Q: What surface of the target does this minibinder cover? The target is a substrate-binding domain-containing protein from uncultured Dubosiella sp., possibly just one domain of it.

Target sequence: MQHDTETISVDNDNFSAAYDACKYLIEHGHKQIGYIGLDSSLAFSARRKQGYQMALLEHDLALTAGHCMEFDPTDEQKVQALHDMLTQKNRPTALLVVDDLLALAINQLCRQFGLHVPEDVSIVSFNNSVFAKLSIPSLTSVDIHARQLGIEAALQAINHLETPDLTPSKVIVPYSLVERDSVKTL

Starting binder: MSEDEEKMEKELLKLLKKLLKKLKKTKDKKERLKYRDEIFKVVAIYEYFFDEEKLVEVVKEFINN

The two are predicted to dock like this:
């Protein structure tokens, strides 16, 4: 029975994954790139935002406060804020979106705004799930290798129960970017 | 496919449909985050065990509604 407060963790390198995804957009000519996340209390969302920010800084691009937001498509104020972000004079031409479900919702909202992906707004998302494959256009997405994460988390939990004296370990599962049709080269 | 695998596939698709409906209807921020997490987990489990053909049908219905 586990009595200690130490946490076993298996995760992606969320900082590096977001850094590389943002760099991909920069390499495709985008200079005004937004980040659309979930609640910042979620560690992965915060780490991905940090990677995005570092990519901009290292490529001498400005950090614009109005290009980042926490988004919920059921919140009318957030939907209006997204519309304002994407239609303002200094709008981002590309968005790094925290996951495929959110990106799917944003793509649908863009059509309602009269904007088209990738022609008006490019999108890169995370998870590389069935949602990314079936979006129209299909989404360029970071593959977080969810199957491998699940297997490794189970193995770490079993190891901890069988040998609780061991120092807790942190395992980083690799990621990869899967190119599809949601990014325009400028 | 065995009878047990067939039952598991049906239960995963049923659960996914339920979670997607809840995600569309629920306004509570914490519940939405929970459903999103569960959806990605169910999809990952399904893709590990089964071919994606029926999963694609469920997801297309969600996208188009």

A: It covers a hydrophobic patch formed by target Leu101, Leu104, Val130, Phe131 and Leu134, along with polar loops carrying Asp72, Asp99 and Asn127. The binder has three helices, and the second and third make most of the contacts. All structures and outcomes here are a model's predictions rather than measurements, and real binding may differ.

Q: What happens on changing the binder's phenylalanine 40 to glutamate?

A: The mutant is much less likely to bind than the starting design, by the model. Phe40, in the second helix, rests against target Asp99, Leu101, Asn127, Ser129 and Phe131. Glutamate hydrogen-bonds to target Asn127 and, through backbone, Arg147, but gives up the hydrophobic contacts and brings a negative charge close to Asp99. Repulsion probably contributes to the loss.

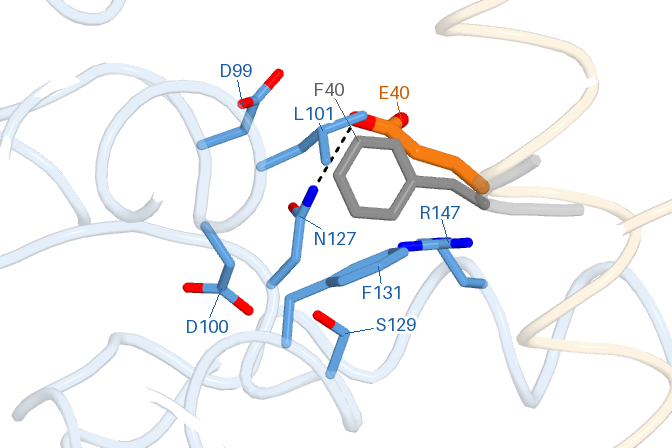
Phenylalanine 40 to glutamate, with the old side chain gray, the new one orange, and target residues including Asp99, Asn127 and Arg147 blue. The close-ups each come from a single predicted structure, whose polar contacts are dashed; a bond that most other predictions lack is treated as absent in the text.

Q: And isoleucine 63 to valine?

A: The model makes binding less likely. Binder Ile63, in the third helix, touches target Leu104 and Leu134 and has a backbone hydrogen bond to Gln108. Valine keeps only Leu104, suggesting that it is too short to span both leucines.

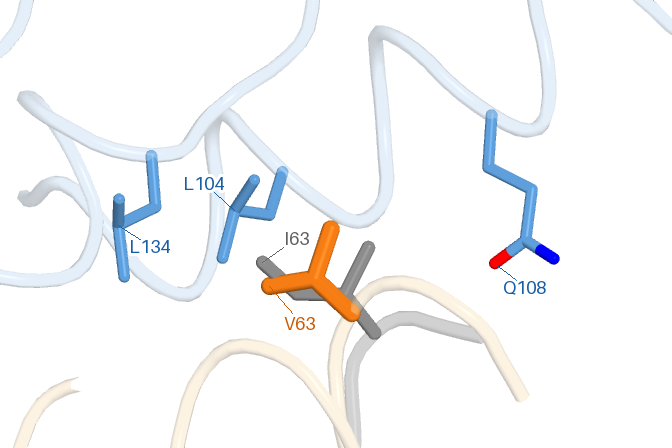
Isoleucine 63 to valine, beside target Leu104, Gln108 and Leu134.

Q: What about arginine 32 to glutamate together with phenylalanine 40 to glutamate?

A: Binding becomes far less likely, and the model cannot place the binder reliably. Binder Arg32, in the second helix, normally forms a salt bridge with target Asp72. Both substitutions put acids where target aspartates would be near, but the one at position 40 is already damaging alone, so the cost of losing Arg32 is unclear.

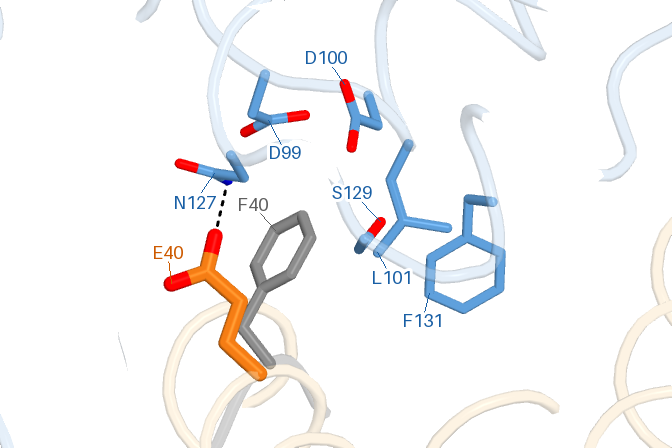
Phenylalanine 40 to glutamate, with target Asp99, Leu101 and Phe131.

Q: How about leucine 23 to lysine, arginine 32 to lysine and arginine 36 to lysine?

A: This mutant is predicted to be much less likely to bind, so the starting design remains the running best. There, binder Leu23 in the first helix grazes target Leu101, while the arginines pair with target Asp72 and Asp99. The mutant has no dependable bound arrangement to inspect, and no single lysine can be blamed.

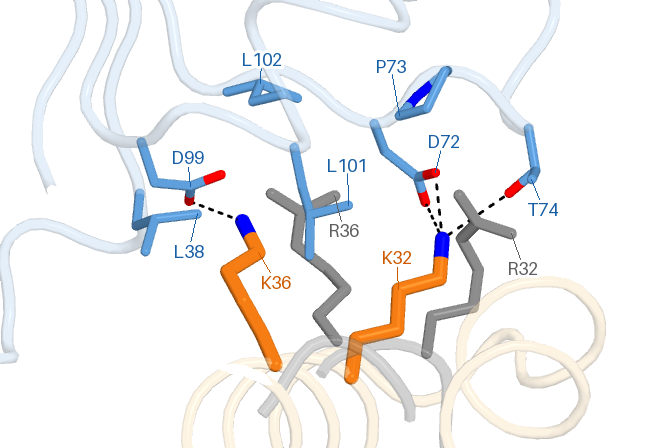
Arginine 36 to lysine and arginine 32 to lysine, near target Asp72, Thr74 and Asp99.

Q: What comes of arginine 36 to histidine with lysine 60 to glutamine?

A: The pair is more likely to bind, by the model, and becomes the running best. Binder His36 trades the salt bridge with target Asp99 for a hydrogen bond and nestles against Asp99 and Leu101. In the third helix, binder Gln60 only brushes target Leu134, where lysine lay against it. Elsewhere, binder Arg32 gains a hydrogen bond to target Thr74, and binder Glu47 to the backbone of target Val130. A compact polar ring may suit the boundary between acid and leucine, though neither substitution is isolated.

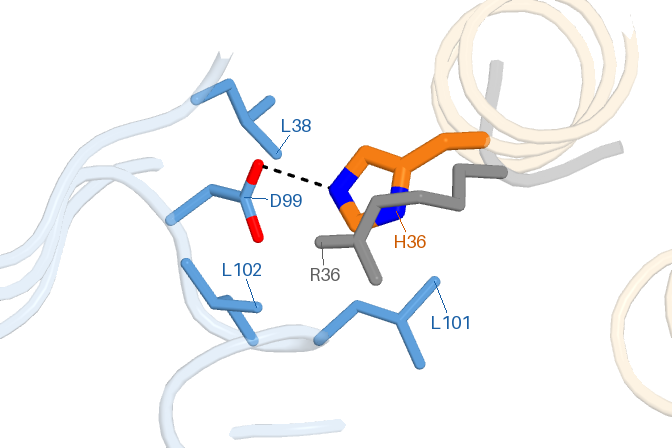
Arginine 36 to histidine, among target Leu38, Asp99, Leu101 and Leu102.

Q: On that background, what about leucine 20 to methionine, leucine 23 to phenylalanine and phenylalanine 40 to tyrosine?

A: The predicted likelihood of binding falls steeply. The binder's two leucines only skim target Phe131 and Leu101, whereas its Phe40 sits in the middle of the interface. A larger ring system there or extra bulk in the first helix might disturb the fit, but the mutant's placement is too uncertain to tell.

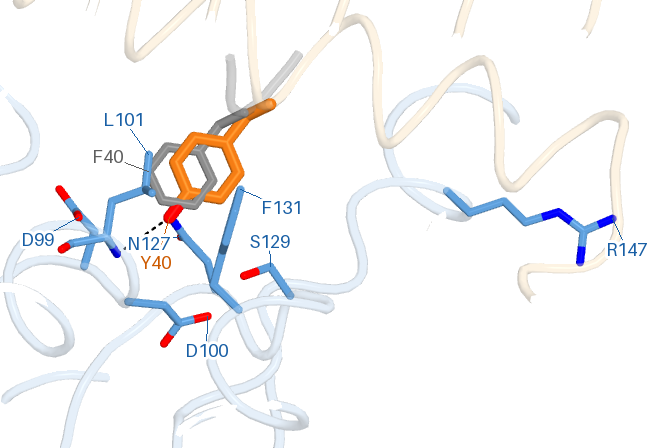
Phenylalanine 40 to tyrosine, with target Asp99, Asn127 and Phe131.

Q: And valine 43 to tyrosine, alanine 44 to threonine and phenylalanine 62 to tyrosine?

A: By the model, this one is far less likely to bind. Binder Tyr43 keeps valine's contact with target Phe131, adding Ser129 and a hydrogen bond to the Val130 backbone. Binder Thr44 meets target Ala146, and binder Tyr62 extends from target Leu101 to Leu104 and Phe131. However, binder Glu47 loses its bond to Val130, and binder Lys29 swaps target Asp39 for Asp75. The added bulk may shift the binder's seating.

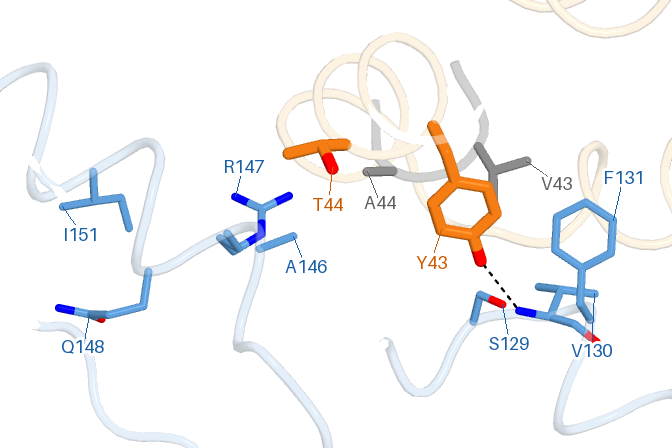
Valine 43 to tyrosine and alanine 44 to threonine, near target Ser129, Val130, Phe131 and Ala146.

Q: What do leucine 20 to tyrosine and phenylalanine 49 to histidine do?

A: They leave binding much less likely in the model. Binder position 20 exchanges a faint touch on target Phe131 for one on Leu101. Binder His49 loses phenylalanine's contacts with target Leu155 and Pro164, and the bond from binder Glu47 to target Val130 disappears again. Either substitution could be responsible.

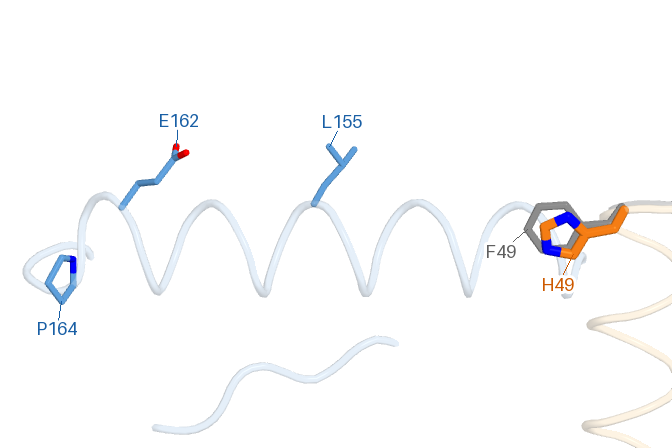
Phenylalanine 49 to histidine, with target Leu155, Glu162 and Pro164.

Q: What about alanine 44 to serine and tyrosine 48 to arginine?

A: The model finds this mutant less likely to bind. Binder Tyr48, late in the second helix, lies against target Gln148, Glu152, Pro164 and Leu166, while arginine merely grazes Ala146 and Arg147. Binder position 44 makes little contact either way. Lost aromatic packing is a plausible cause, though the serine may contribute.

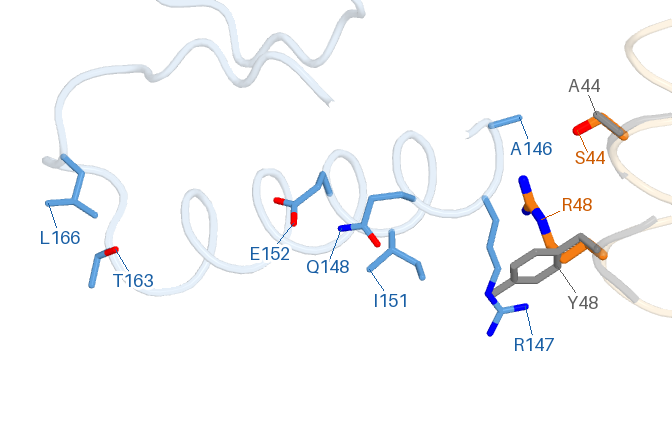
Tyrosine 48 to arginine and alanine 44 to serine, near target Ala146, Arg147, Gln148 and Glu152.

Q: And isoleucine 39 to alanine alone?

A: Predicted binding becomes far less likely. Binder Ile39 reaches from the second helix to target Leu101 and Phe131, and alanine holds neither. A methyl group is apparently too small to cover this part of the hydrophobic patch.

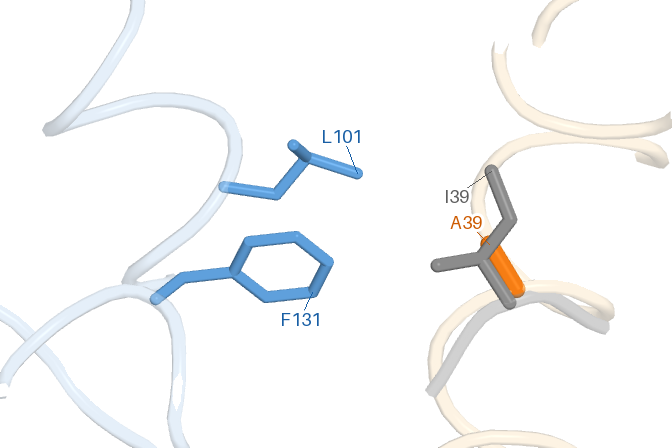
Isoleucine 39 to alanine, beside target Leu101 and Phe131.

Q: How does phenylalanine 40 to asparagine fare?

A: It is more likely to bind, by the model, and joins His36 and Gln60 in the running best. Binder Asn40 replaces the ring's broad contacts with a hydrogen bond to target Asp99, while binder His36 gains contact with target Leu38 and Leu102. Unlike glutamate, a neutral amide can donate a hydrogen bond to the aspartate without repelling it, which may outweigh the lost packing.

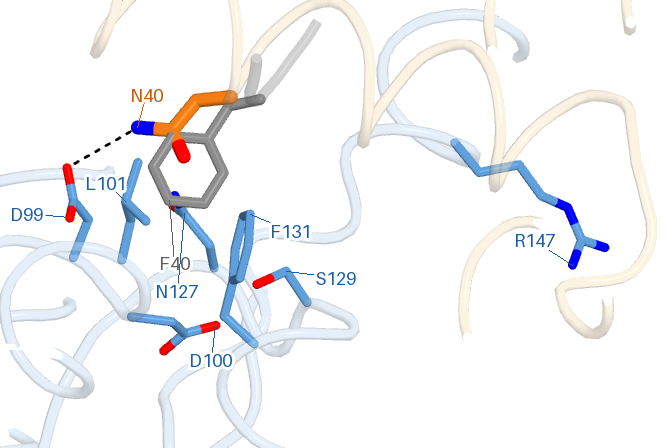
Phenylalanine 40 to asparagine, among target Asp99, Leu101, Asn127 and Phe131.

Q: What follows from tyrosine 48 to tryptophan with valine 59 to tyrosine?

A: The modelled chance of binding drops sharply. Binder Trp48 keeps target Arg147 and trades Ile151 for Ala146 and Gly150. In the third helix, binder Tyr59 keeps target Phe131 and Leu134 but trades Val130 for Leu104, and binder Ile63 loses both its leucine partners. The tyrosine may crowd out its neighbour, although the tryptophan cannot be cleared.

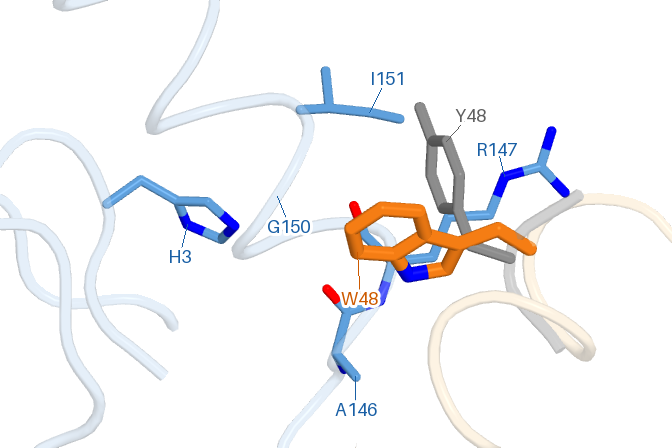
Tyrosine 48 to tryptophan, with target Ala146, Arg147, Gly150 and Ile151.

Q: And histidine 36 to valine, alanine 44 to tryptophan and isoleucine 63 to alanine?

A: This combination is much less likely to bind, and the model settles on no trustworthy complex. Valine cannot reproduce the histidine's hydrogen bond to target Asp99, alanine lacks the isoleucine's reach toward target Leu104 and Leu134, and tryptophan adds bulk where alanine just brushes target Ala146. Any of these could matter.

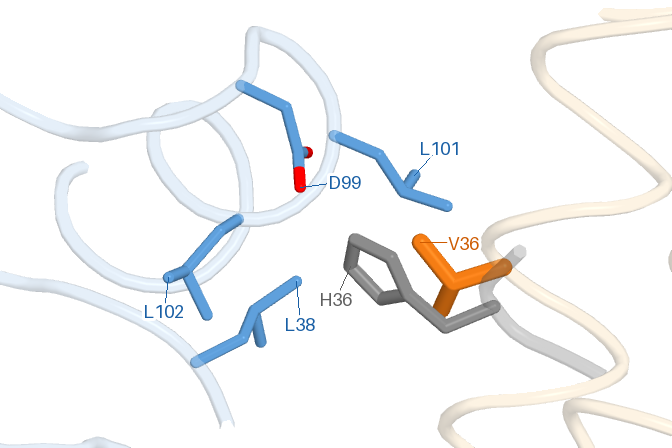
Histidine 36 to valine, with target Leu38, Asp99, Leu101 and Leu102.

Q: What about lysine 41 to glutamate, phenylalanine 49 to histidine and phenylalanine 62 to tryptophan?

A: Binding is more likely, according to the model, and all three enter the running best. Binder Trp62 settles against target Leu101, which phenylalanine only skims in this background. Binder positions 41 and 49 have no lasting target contact before or after, while binder Lys29 regains a salt bridge with target Asp39. The larger ring is the most visible explanation, but its share is not isolated.

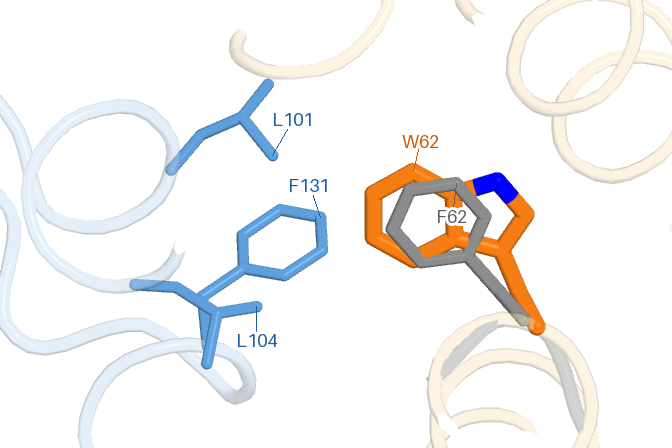
Phenylalanine 62 to tryptophan near target Leu101, Leu104 and Phe131, with the old binder overlaid on the new pose.

Q: What happens with aspartate 4 to glutamate and histidine 49 to phenylalanine?

A: The mutant is about as likely to bind, by the model, so the running best stands. Neither binder position holds the target steadily in either form. That suggests His49 contributes little to the preceding gain.

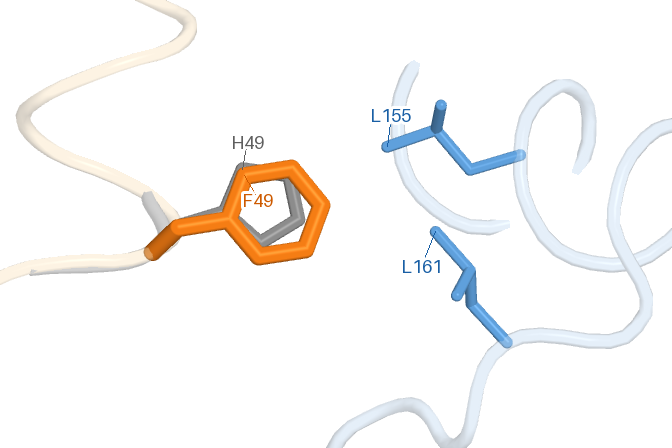
Histidine 49 to phenylalanine with target Leu155 and Leu161, the old binder superimposed on the new pose.

Q: And asparagine 40 to histidine with tyrosine 48 to phenylalanine?

A: The model judges it less likely to bind. Binder His40 keeps the hydrogen bond to target Asp99 and adds another to Asn127. Binder Phe48 meets target Arg147 and Ile151, where tyrosine has no stable partner. These added contacts do not explain the decline.

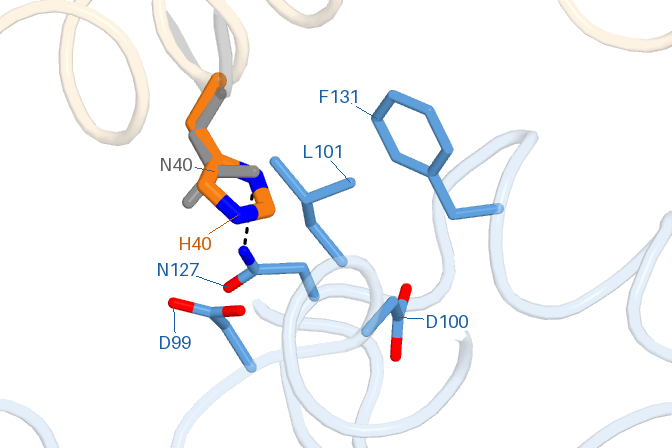
Asparagine 40 to histidine, beside target Asp99, Leu101 and Asn127.

Q: What does tyrosine 48 to leucine do?

A: The predicted likelihood of binding hardly moves, and the substitution is not kept. Unlike the tyrosine, binder Leu48 touches target Arg147 and makes a backbone hydrogen bond with it, apparently to little benefit.

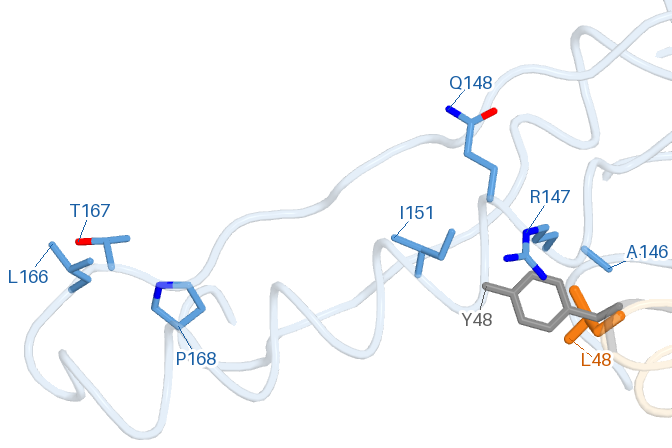
Tyrosine 48 to leucine, near target Arg147, Gln148 and Ile151.

Q: How about lysine 29 to leucine?

A: Binding is roughly as likely as before in the model, and lysine stays. Binder Lys29, early in the second helix, forms a salt bridge with target Asp39, whereas leucine leans on target Asp72. That bridge seems dispensable.

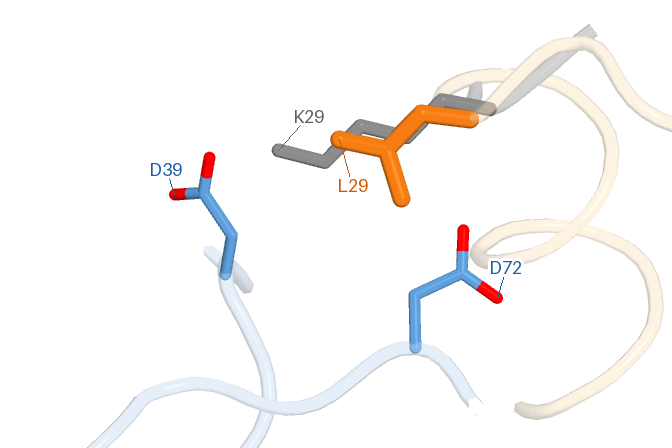
Lysine 29 to leucine, with target Asp39 and Asp72.

Q: Which design comes out best overall?

A: The one combining arginine 36 to histidine, phenylalanine 40 to asparagine, lysine 41 to glutamate, phenylalanine 49 to histidine, lysine 60 to glutamine and phenylalanine 62 to tryptophan. By the model, it is far more likely to bind than the start, and its interface is predicted with confidence.

Its sequence: MSEDEEKMEKELLKLLKKLLKKLKKTKDKKERLKYHDEINEVVAIYEYHFDEEKLVEVVQEWINN

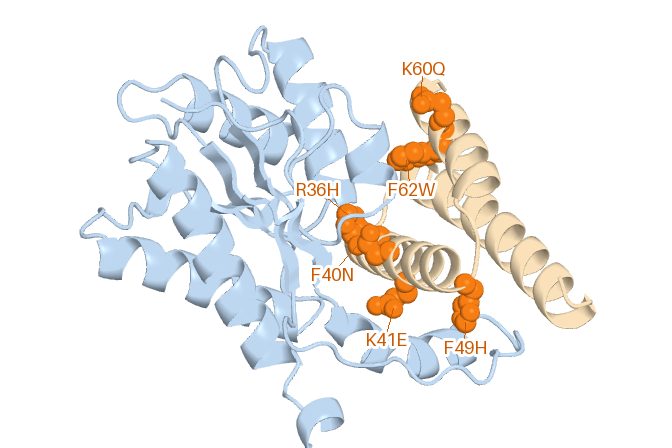
The whole final complex, with the target pale blue, the binder pale orange, and side chains that differ from the start as orange spheres.

Q: So what does this target want from a binder?

A: Around target Asp99, the predictions favor compact hydrogen-bond donors, namely binder His36 and Asn40, with the clearest evidence for the asparagine. Other polar links accompany them, though their individual worth is untested: binder Arg32 to target Asp72 and Thr74, binder Glu47 to the target Val130 backbone, and binder Glu52 to target Lys133.

Over the hydrophobic patch, they favor well-sized nonpolar side chains. Binder Ile39 covers target Leu101 and Phe131, binder Ile63 spans target Leu104 and Leu134, and the binder's Val43, Leu55, Val56, Val59 and Trp62 complete the surface. Binder positions 4, 29, 48 and 49 tolerate at least some change.

The predictions argue against an acid at binder position 40 and against shortening Ile39 or Ile63. Large aromatics at binder positions 43, 44 and 59 also look risky, though they appear only in combined mutants. Extra contacts alone do not make predicted binding more likely, so the better guide is whether a side chain matches the size and chemistry of the surface it faces.